Binder mutations at a site on a GNAT acetyltransferase

An arginine on a glycine-containing loop is the most distinctive residue of the site examined here, on an acetyltransferase (GNAT) family protein from Flavobacterium branchiophilum. The site also takes in a strand and several helices bearing aromatic side chains.

Target sequence: MKILPASILDIPSMLSVFEHAVLDISTHFYSKNQLKIWASSMNNTSKWHQIIEQQVVLLAYEHENVLGFVTLDHPTTIDLLYVLPRFQRQGVATQLFVAIEQIIL

Starting binder, an 84-residue minibinder: MSESKKEKVIKSADDFRNRYGGIDFKKPPPISPETKKELESKMNEILEKASSRLKKAKKFLFKAFLNGGLTLDDLKDILDYLDS

Predicted complex (target, then binder):
């Protein structure tokens, strides 16, 4: 697994990661309909374009697949950190966090 | 005679928010004040027990979580890794 900077070509993969992660959130606090609406609200490449242009964005990447991503609203705010549900508990979120923390320093 | 269909259009984040009760399109819907108070109390306990080195890392994680940019499951996974 590698941590790489994102480009605009990665936006479709980032959208997919975000959607899958949000739809997998527990229904203890939120209805499925609320999660569907929230997940679909970021299905707009213009907003992801703004994130790529305005933030530091890193991907967790393996075998041509994006497993997760993190975005940093410089200098110190982590805006988004999401991992595909099937790859959770495998150190992906931790490696993304560690990579971003080093930039904050 | 012809049939016409009107398409529903979401034109902006404000339009989305007005239709769906103020849900921010980047953040999860709000949780109850009681649950928020409980989470904040647990976070403060964690920070008080943390070493100075881990305290900075945990503060960044909690800020990201409270801003809706990190799931509870991912937060727990990173905290478990840092404490291992």
């Amino acid at each position: 697994m590698k941590i790489l900077p994102a480009s605009i070509l990665d936006i479709p993969s980032m959208l997919s990661v975000f959607e899958h992660a949000v739809l997998d959130i527990s229904t203890h606090f939120y209805s499925k309909n609320q999660l569907k609406i929230w997940a679909s609200s970021m299905n707009n490449t213009s907003k992801w374009h703004q994130i790529i242009e305005q933030q530091v964005v890193l991907l967790a990447y393996e075998h041509e697949n994006v497993l997760g991503f993190v975005t940093l609203d410089h200098p110190t705010t982590i805006d988004l950190l999401y991992v595909l549900p099937r790859f959770q508990r495998q150190g992906v979120a931790t490696q993304l966090f560690v990579a971003i923390e080093q930039i904050i320093l | 005679m012809s049939e016409s269909k009107k398409e529903k259009v979401i034109k902006s984040a404000d339009d989305f928010r007005n239709r769906y009760g103020g849900i921010d399109f980047k953040k999860p819907p709000p949780i109850s004040p009681e649950t928020k108070k409980e989470l904040e109390s647990k976070m403060n306990e964690i920070l008080e027990k943390a070493s100075s080195r881990l305290k900075k890392a945990k503060k960044f994680l909690f800020k990201a979580f409270l801003n809706g940019g990190l799931t509870l499951d991912d937060l727990k996974d990173i905290l478990d890794y840092l404490d291992s």

All structures here are predicted, and every effect on binding is a judgment computed from the modelled interface rather than a measurement. Each step mutates the running best, initially the starting binder, and is compared with it.

Step 1, F60R, is expected to enhance affinity greatly. The starting binder has no reliable placement on the target. With arginine at this helix 3 position it acquires one, in which R60 lies against target T76 and I104 and forms a salt bridge with target E101. Arginine probably suits this mixed surface because it offers both a hydrocarbon stem and a positive tip. This design becomes the running best.

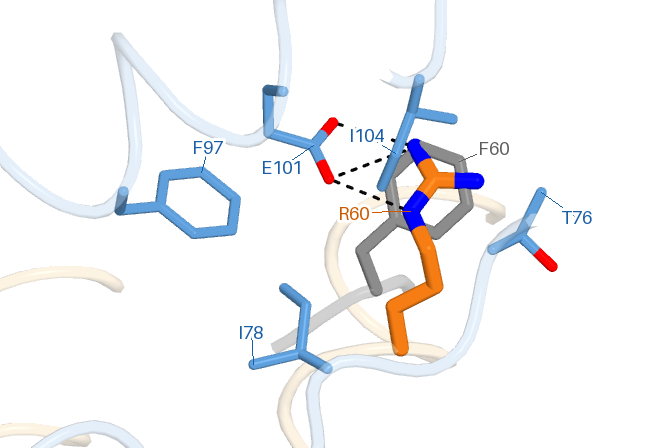
F60R near target F97, E101 and I104, with the old side chain gray, the new one orange and target residues blue. Each close-up shows one of several predicted models, with close polar atoms joined by dashes; the text follows the consensus of the predictions, so the two can differ.

Step 2, L39A/R60Y/D80Q, is expected to reduce affinity sharply, and no dependable pose remains. Binder L39 had rested against target F29, while binder D80 only grazed target R89. Tyrosine cannot reproduce the salt bridge of R60, a plausible cause, though shortening L39 may also contribute.

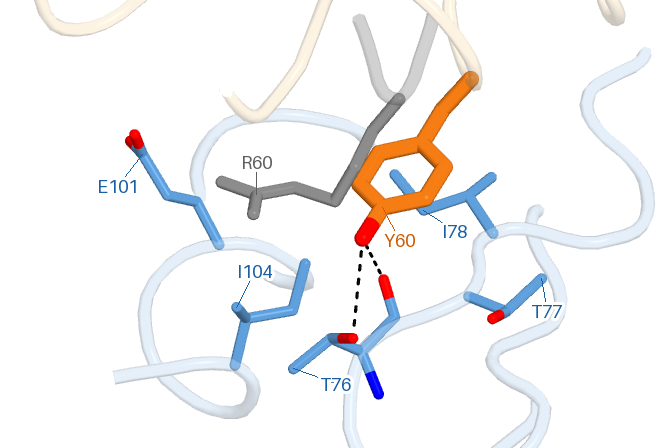
R60Y near target T76, E101 and I104.

In step 3, P29T/R60Y/D77N brings a large predicted reduction in affinity. The binder's position is again unresolved. Besides R60, the mutations remove binder P29, which nestled among target Y30, Q34 and W38, and the charge of binder D77, which paired with target R89. Any of these losses could matter.

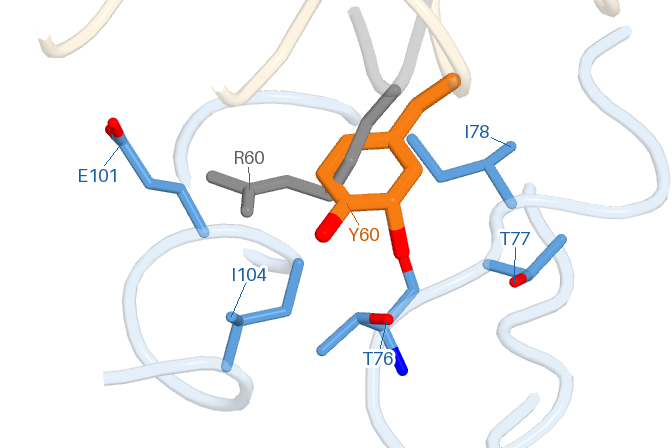
R60Y beside target I78, E101 and I104.

G21N/D74L/I78L/L82I, in step 4, is expected to reduce affinity. In helix 4, binder L74 contacts target L81, Y82, V83 and Q88, where aspartate met V83 and A93. Binder positions 78 and 82 stay against target F97, joined by binder Y81, and position 21 remains without a stable partner. Binder D77 loses its hydrogen bond to the target R89 backbone, which may outweigh the added hydrophobic contact.

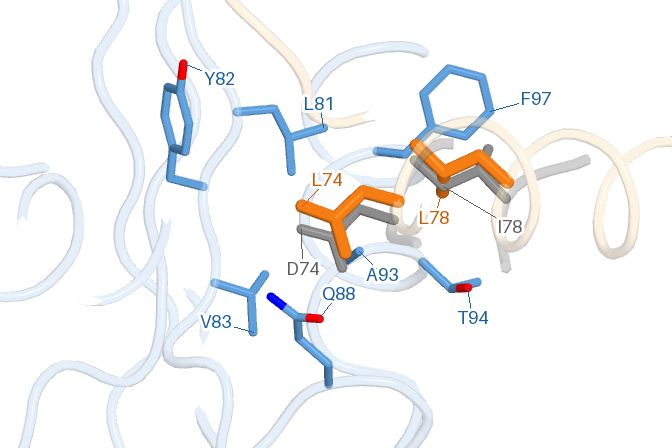
D74L and I78L with target L81, V83, A93 and F97.

For step 5, F25L/P29K/D74S/D77E, affinity is expected to fall steeply. Binder F25 had lain against target M42, K47 and I51, but leucine holds no lasting contact, and binder K29 and S74 only skim surfaces their predecessors occupied. Binder E77 gains hydrogen bonds along the target's R89 loop, and binder P28 meets target Q34. The packing lost elsewhere apparently dominates.

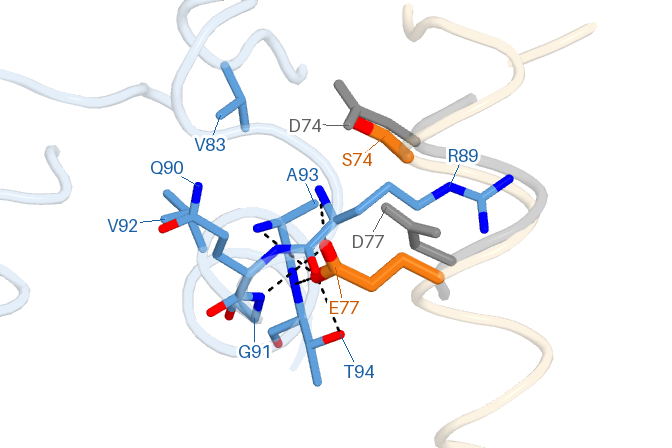
D77E and D74S near target V83, R89, G91 and T94.

Step 6 introduces R60I/L61T/I78L and is expected to reduce affinity severely. The model finds no trustworthy arrangement. The mutations remove the charge that paired with target E101 and alter binder L61 and I78, both neighbors of target F97, so the damage may be electrostatic, hydrophobic or both.

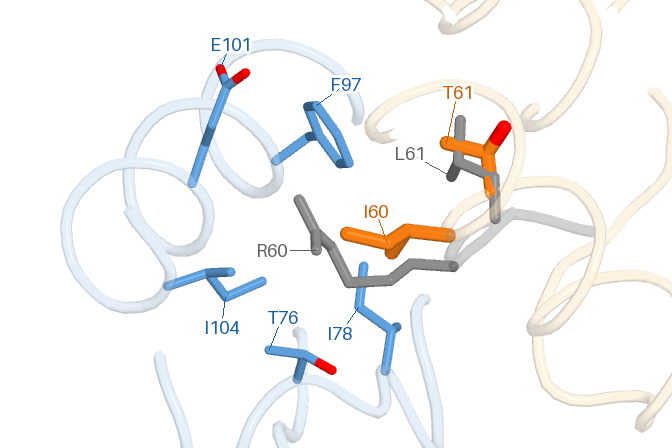
R60I and L61T with target F97, E101 and I104.

With L61P/D77A/D80G in step 7, a large reduction in affinity is expected. No pose is well supported. Proline at binder position 61 likely disrupts helix 3 where it meets target F97, glycine may loosen helix 4, and A77 cannot form aspartate's bonds to target R89.

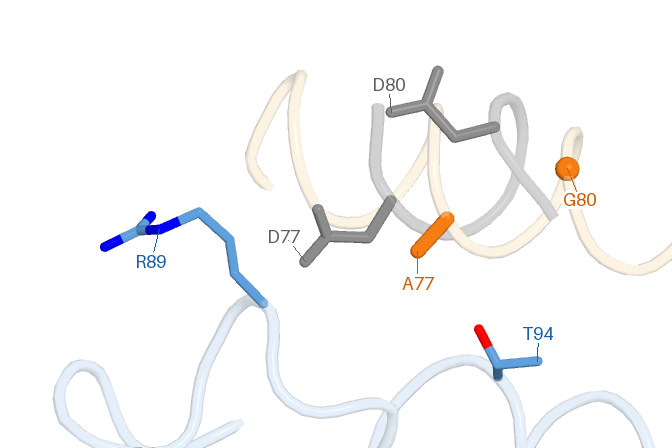
D77A and D80G near target R89 and T94.

Step 8, I31L/K63E/I78R, is predicted to reduce affinity greatly and leaves the binding mode uncertain. Binder I31 had contacted target F29 and Y30, and binder K63 only brushed target T77. Replacing binder I78 with arginine puts a charge where a hydrocarbon met target A93 and F97, the likeliest problem, though it is not tested alone.

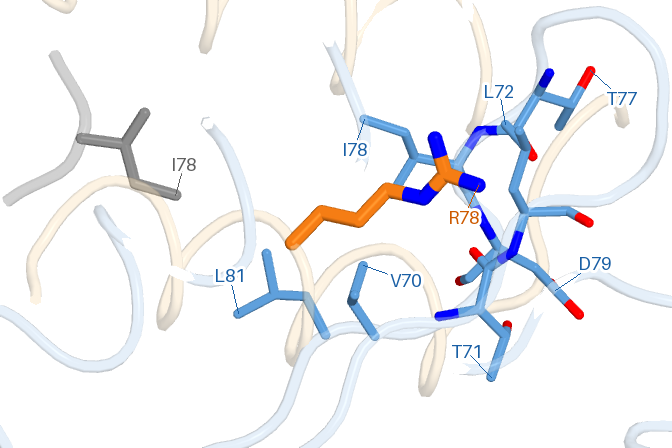
I78R, with the variant laid onto the earlier design's pose, near target T77, I78, D79 and L81.

F16Y/L70M/D77E, in step 9, is expected to enhance affinity. Binder position 16 has no consistent partner before or after, position 70 stays against target L81, and binder D74 now touches that leucine too. Binder D77 had formed a salt bridge and a hydrogen bond with target R89. The longer E77 gives up the salt bridge but hydrogen-bonds to the backbone of target R89, Q90, G91, A93 and T94, and to the T94 side chain.

Backbone amides at the start of a helix are well suited to holding a carboxylate. E77 is thus the most plausible source of the gain, although it is not isolated and similar bonds did not rescue step 5. All three mutations enter the running best.

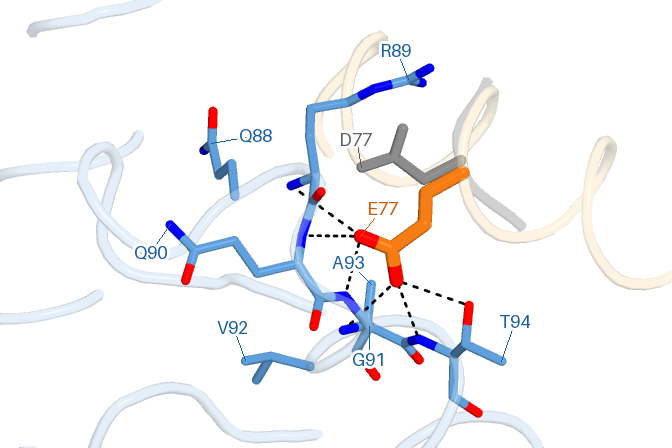
D77E with target R89, Q90, G91, A93 and T94.

In step 10, I10V/L39E/E77K is expected to reduce affinity drastically. The binder no longer docks convincingly. Lysine at position 77 cannot accept hydrogen bonds from the target loop and brings a positive charge toward target R89. Binder E39 also puts a charge where leucine met target F29, while binder I10 had no persistent contact to lose.

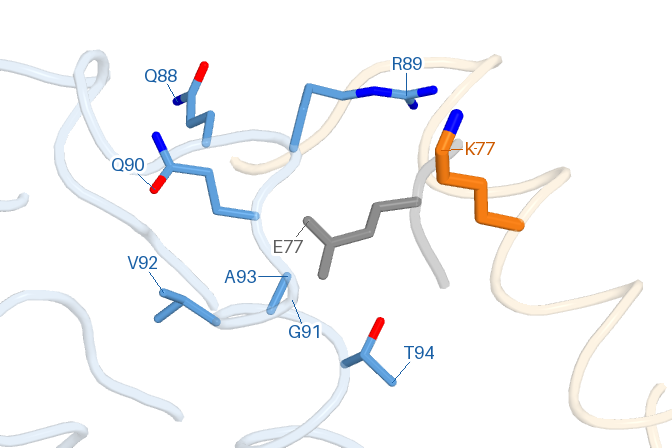
E77K, with the variant laid onto the earlier design's pose, near target R89, G91 and T94.

Step 11, F25P, is expected to leave affinity essentially unchanged. In this binder loop, proline retains contact with target F18, K47 and W48 and the backbone hydrogen bond to W38, while trading target M42, I51 and L80 for S41. Binder I23, D24 and D73 gain contacts, and P28 and I31 lose some. An aromatic ring appears dispensable here, but the mutation is not kept.

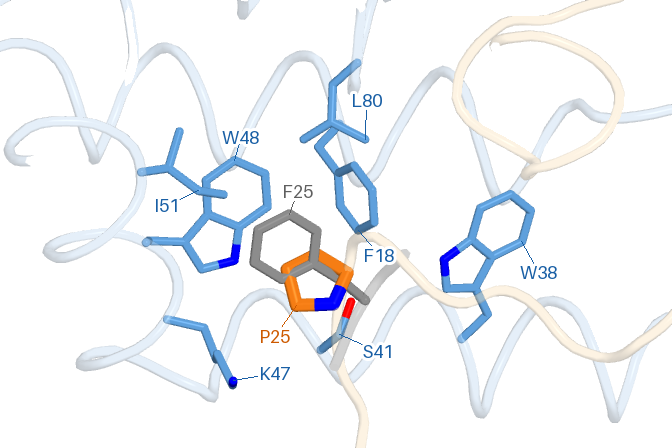
F25P among target F18, W38, S41, K47 and W48.

For G69Y in step 12, the expectation is a large reduction in affinity. Binder position 69 keeps its backbone hydrogen bond with target L81, and the new ring reaches target D79 and L80. However, binder F25 loses target W48 and binder F65 loses target F29. The loop probably needs glycine's small size or backbone freedom to sit against the strand without disturbing other contacts.

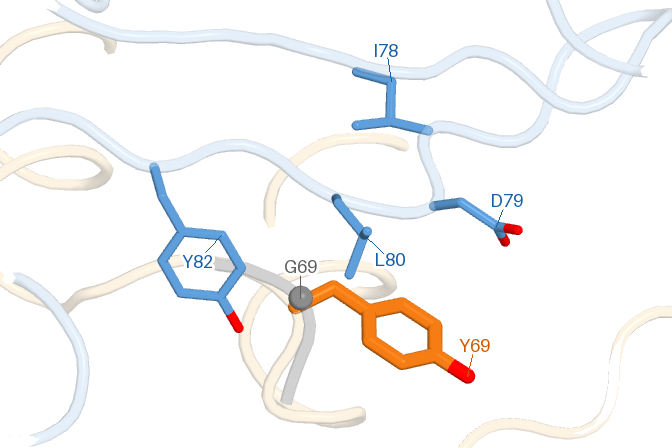
G69Y beside target I78, D79, L80 and Y82.

Step 13 combines F25P/K26N/K76E, with little change expected in affinity. Binder P25 shows only a backbone hydrogen bond to target S41, and N26 forfeits lysine's salt bridge with target D79. In helix 4, binder E76 forms a salt bridge with target R89, which lysine had scarcely reached. The gain may offset the losses, and the running best stands.

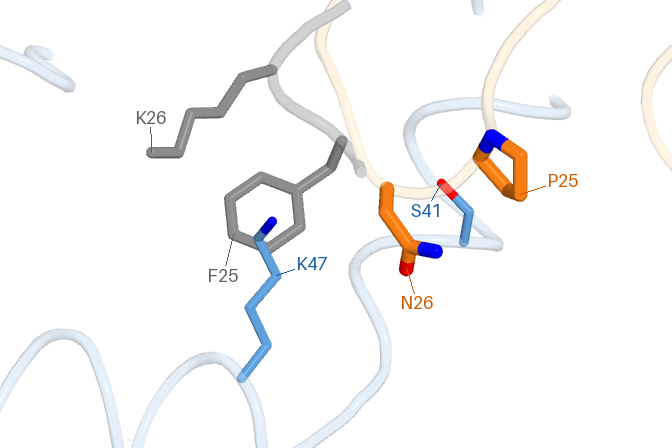
F25P and K26N near target S41 and K47, with the old binder laid onto the new pose.

I23W/D73A/I78E, in step 14, is expected to reduce affinity heavily and yields no credible pose. Binder I23 had only marginal contact with target N44 and K47, as did binder D73 with target Q88 and R89. As in step 8, a charge replaces binder I78 beside target A93 and F97, a likely liability, though the bulky tryptophan could also interfere.

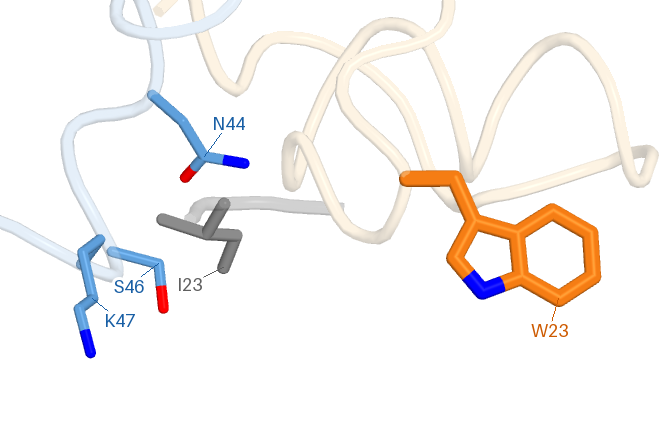
I23W, with the variant laid onto the earlier design's pose, near target N44, S46 and K47.

With step 15, A13D/Y16W/R17M/K26E, predicted affinity stays about level. In helix 1, binder D13 hydrogen-bonds to target S31 and M17 meets target I37, where the old residues just reached target S40. Binder W16 finds no regular partner. Position 26 exchanges its salt bridge with target D79 for one with target K47, suggesting that either charge can be accommodated. None of these mutations is retained.

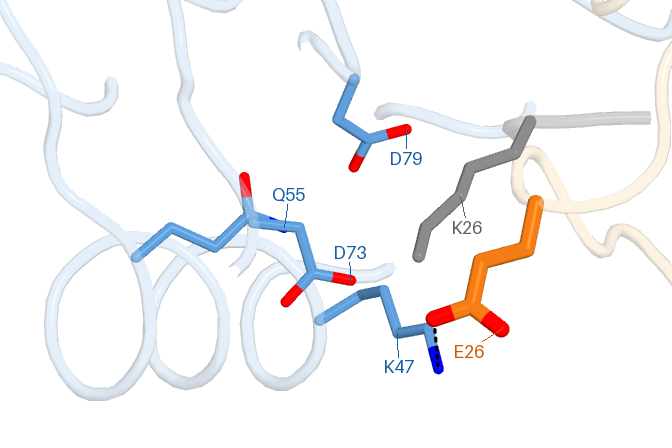
K26E with target K47, Q55, D73 and D79.

Step 16, R60E/L61M/A64I/E77K, is expected to reduce affinity by a wide margin. The binder shifts, with E60 lying against target T77 and no longer paired with target E101, and K77 forming none of glutamate's hydrogen bonds to the target loop. Binder M61 still meets target F97, and position 64 moves from target I78 to L81. New contacts from binder I10 and Y20 to target Q34 apparently cannot make up for the two charge reversals.

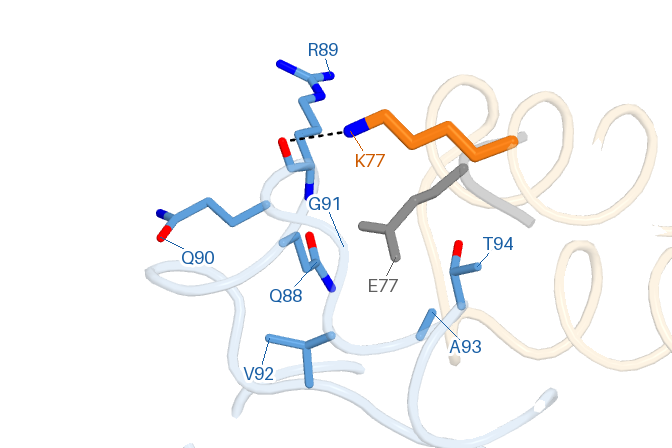
E77K near target R89, G91 and T94.

R60I alone, in step 17, is expected to reduce affinity. Isoleucine contacts target I78 and I104 but cannot pair with target E101, which binder R53 takes over in a shifted pose. Binder F25 loses target W48, and binder L82 loses target F97. Hydrophobic contact at position 60 therefore seems an incomplete substitute for arginine's charge.

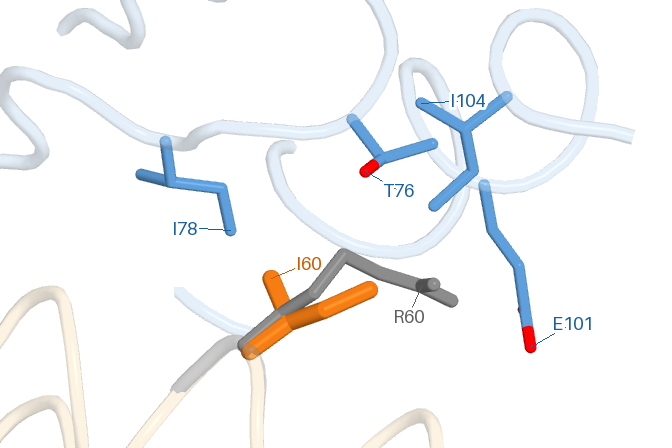
R60I with target T76, I78, E101 and I104.

In step 18, G22P/F25P/T35E/A57Y is expected to enhance affinity greatly. Binder Y57 in helix 3 lies against target E101, which alanine hardly reached. Binder P25 makes the same contacts as in step 11, P22 loses glycine's slight contact with target N44, and position 35 stays against target F29. Binder K8 gains hydrogen bonds to the backbone of target H28 and F29, while binder P28 and L72 lose target Y30 and F29, respectively.

Since F25P alone was neutral, the gain probably needs at least one of the other mutations, perhaps through tyrosine's larger surface or a loop stiffened by prolines. This design becomes the running best.

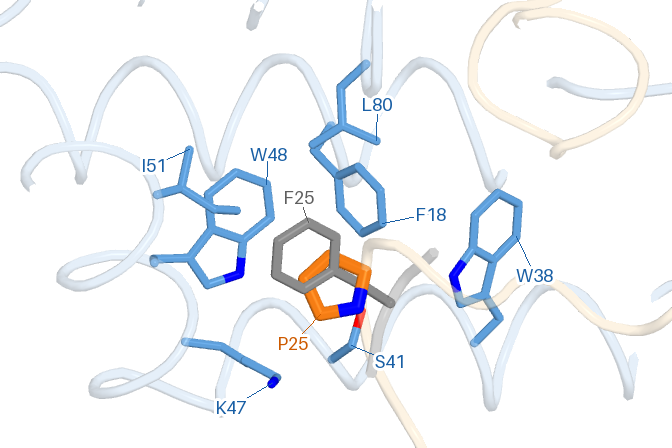
F25P with target F18, W38, S41, K47 and W48.

The step 18 design is the best overall, with a confidently modelled interface and much higher predicted affinity than the start. It carries F16Y/G22P/F25P/T35E/A57Y/F60R/L70M/D77E.

Final binder: MSESKKEKVIKSADDYRNRYGPIDPKKPPPISPEEKKELESKMNEILEKASSRLKKYKKRLFKAFLNGGMTLDDLKEILDYLDS

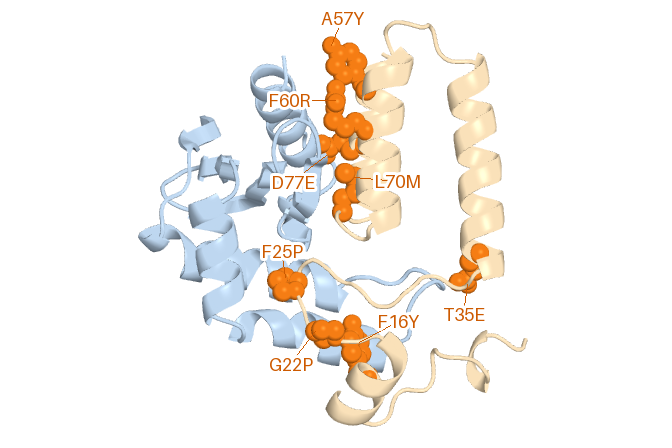
The final complex, with the target pale blue, the binder pale orange and side chains that differ from the start as orange spheres.

The predictions favor arginine at binder position 60, paired with target E101, and glycine at 69, against the strand at target L81. Both preferences rest on single mutations. Combined mutations suggest glutamate at binder position 77 for the backbone from target R89 to T94, hydrophobic side chains at 61, 78 and 82 around target F97, and possibly tyrosine at 57.

On the other side of the site, the favored design places binder P29 against target Y30 and W38, and binder I31 and L39 against target F29. Binder position 25 accepts phenylalanine or proline near target W48, and position 26 appears to tolerate either charge. The predictions argue against removing the positive charge at binder position 60 or adding bulk at 69 and, less directly, against lysine at 77, a charge at 78 or proline within helix 3.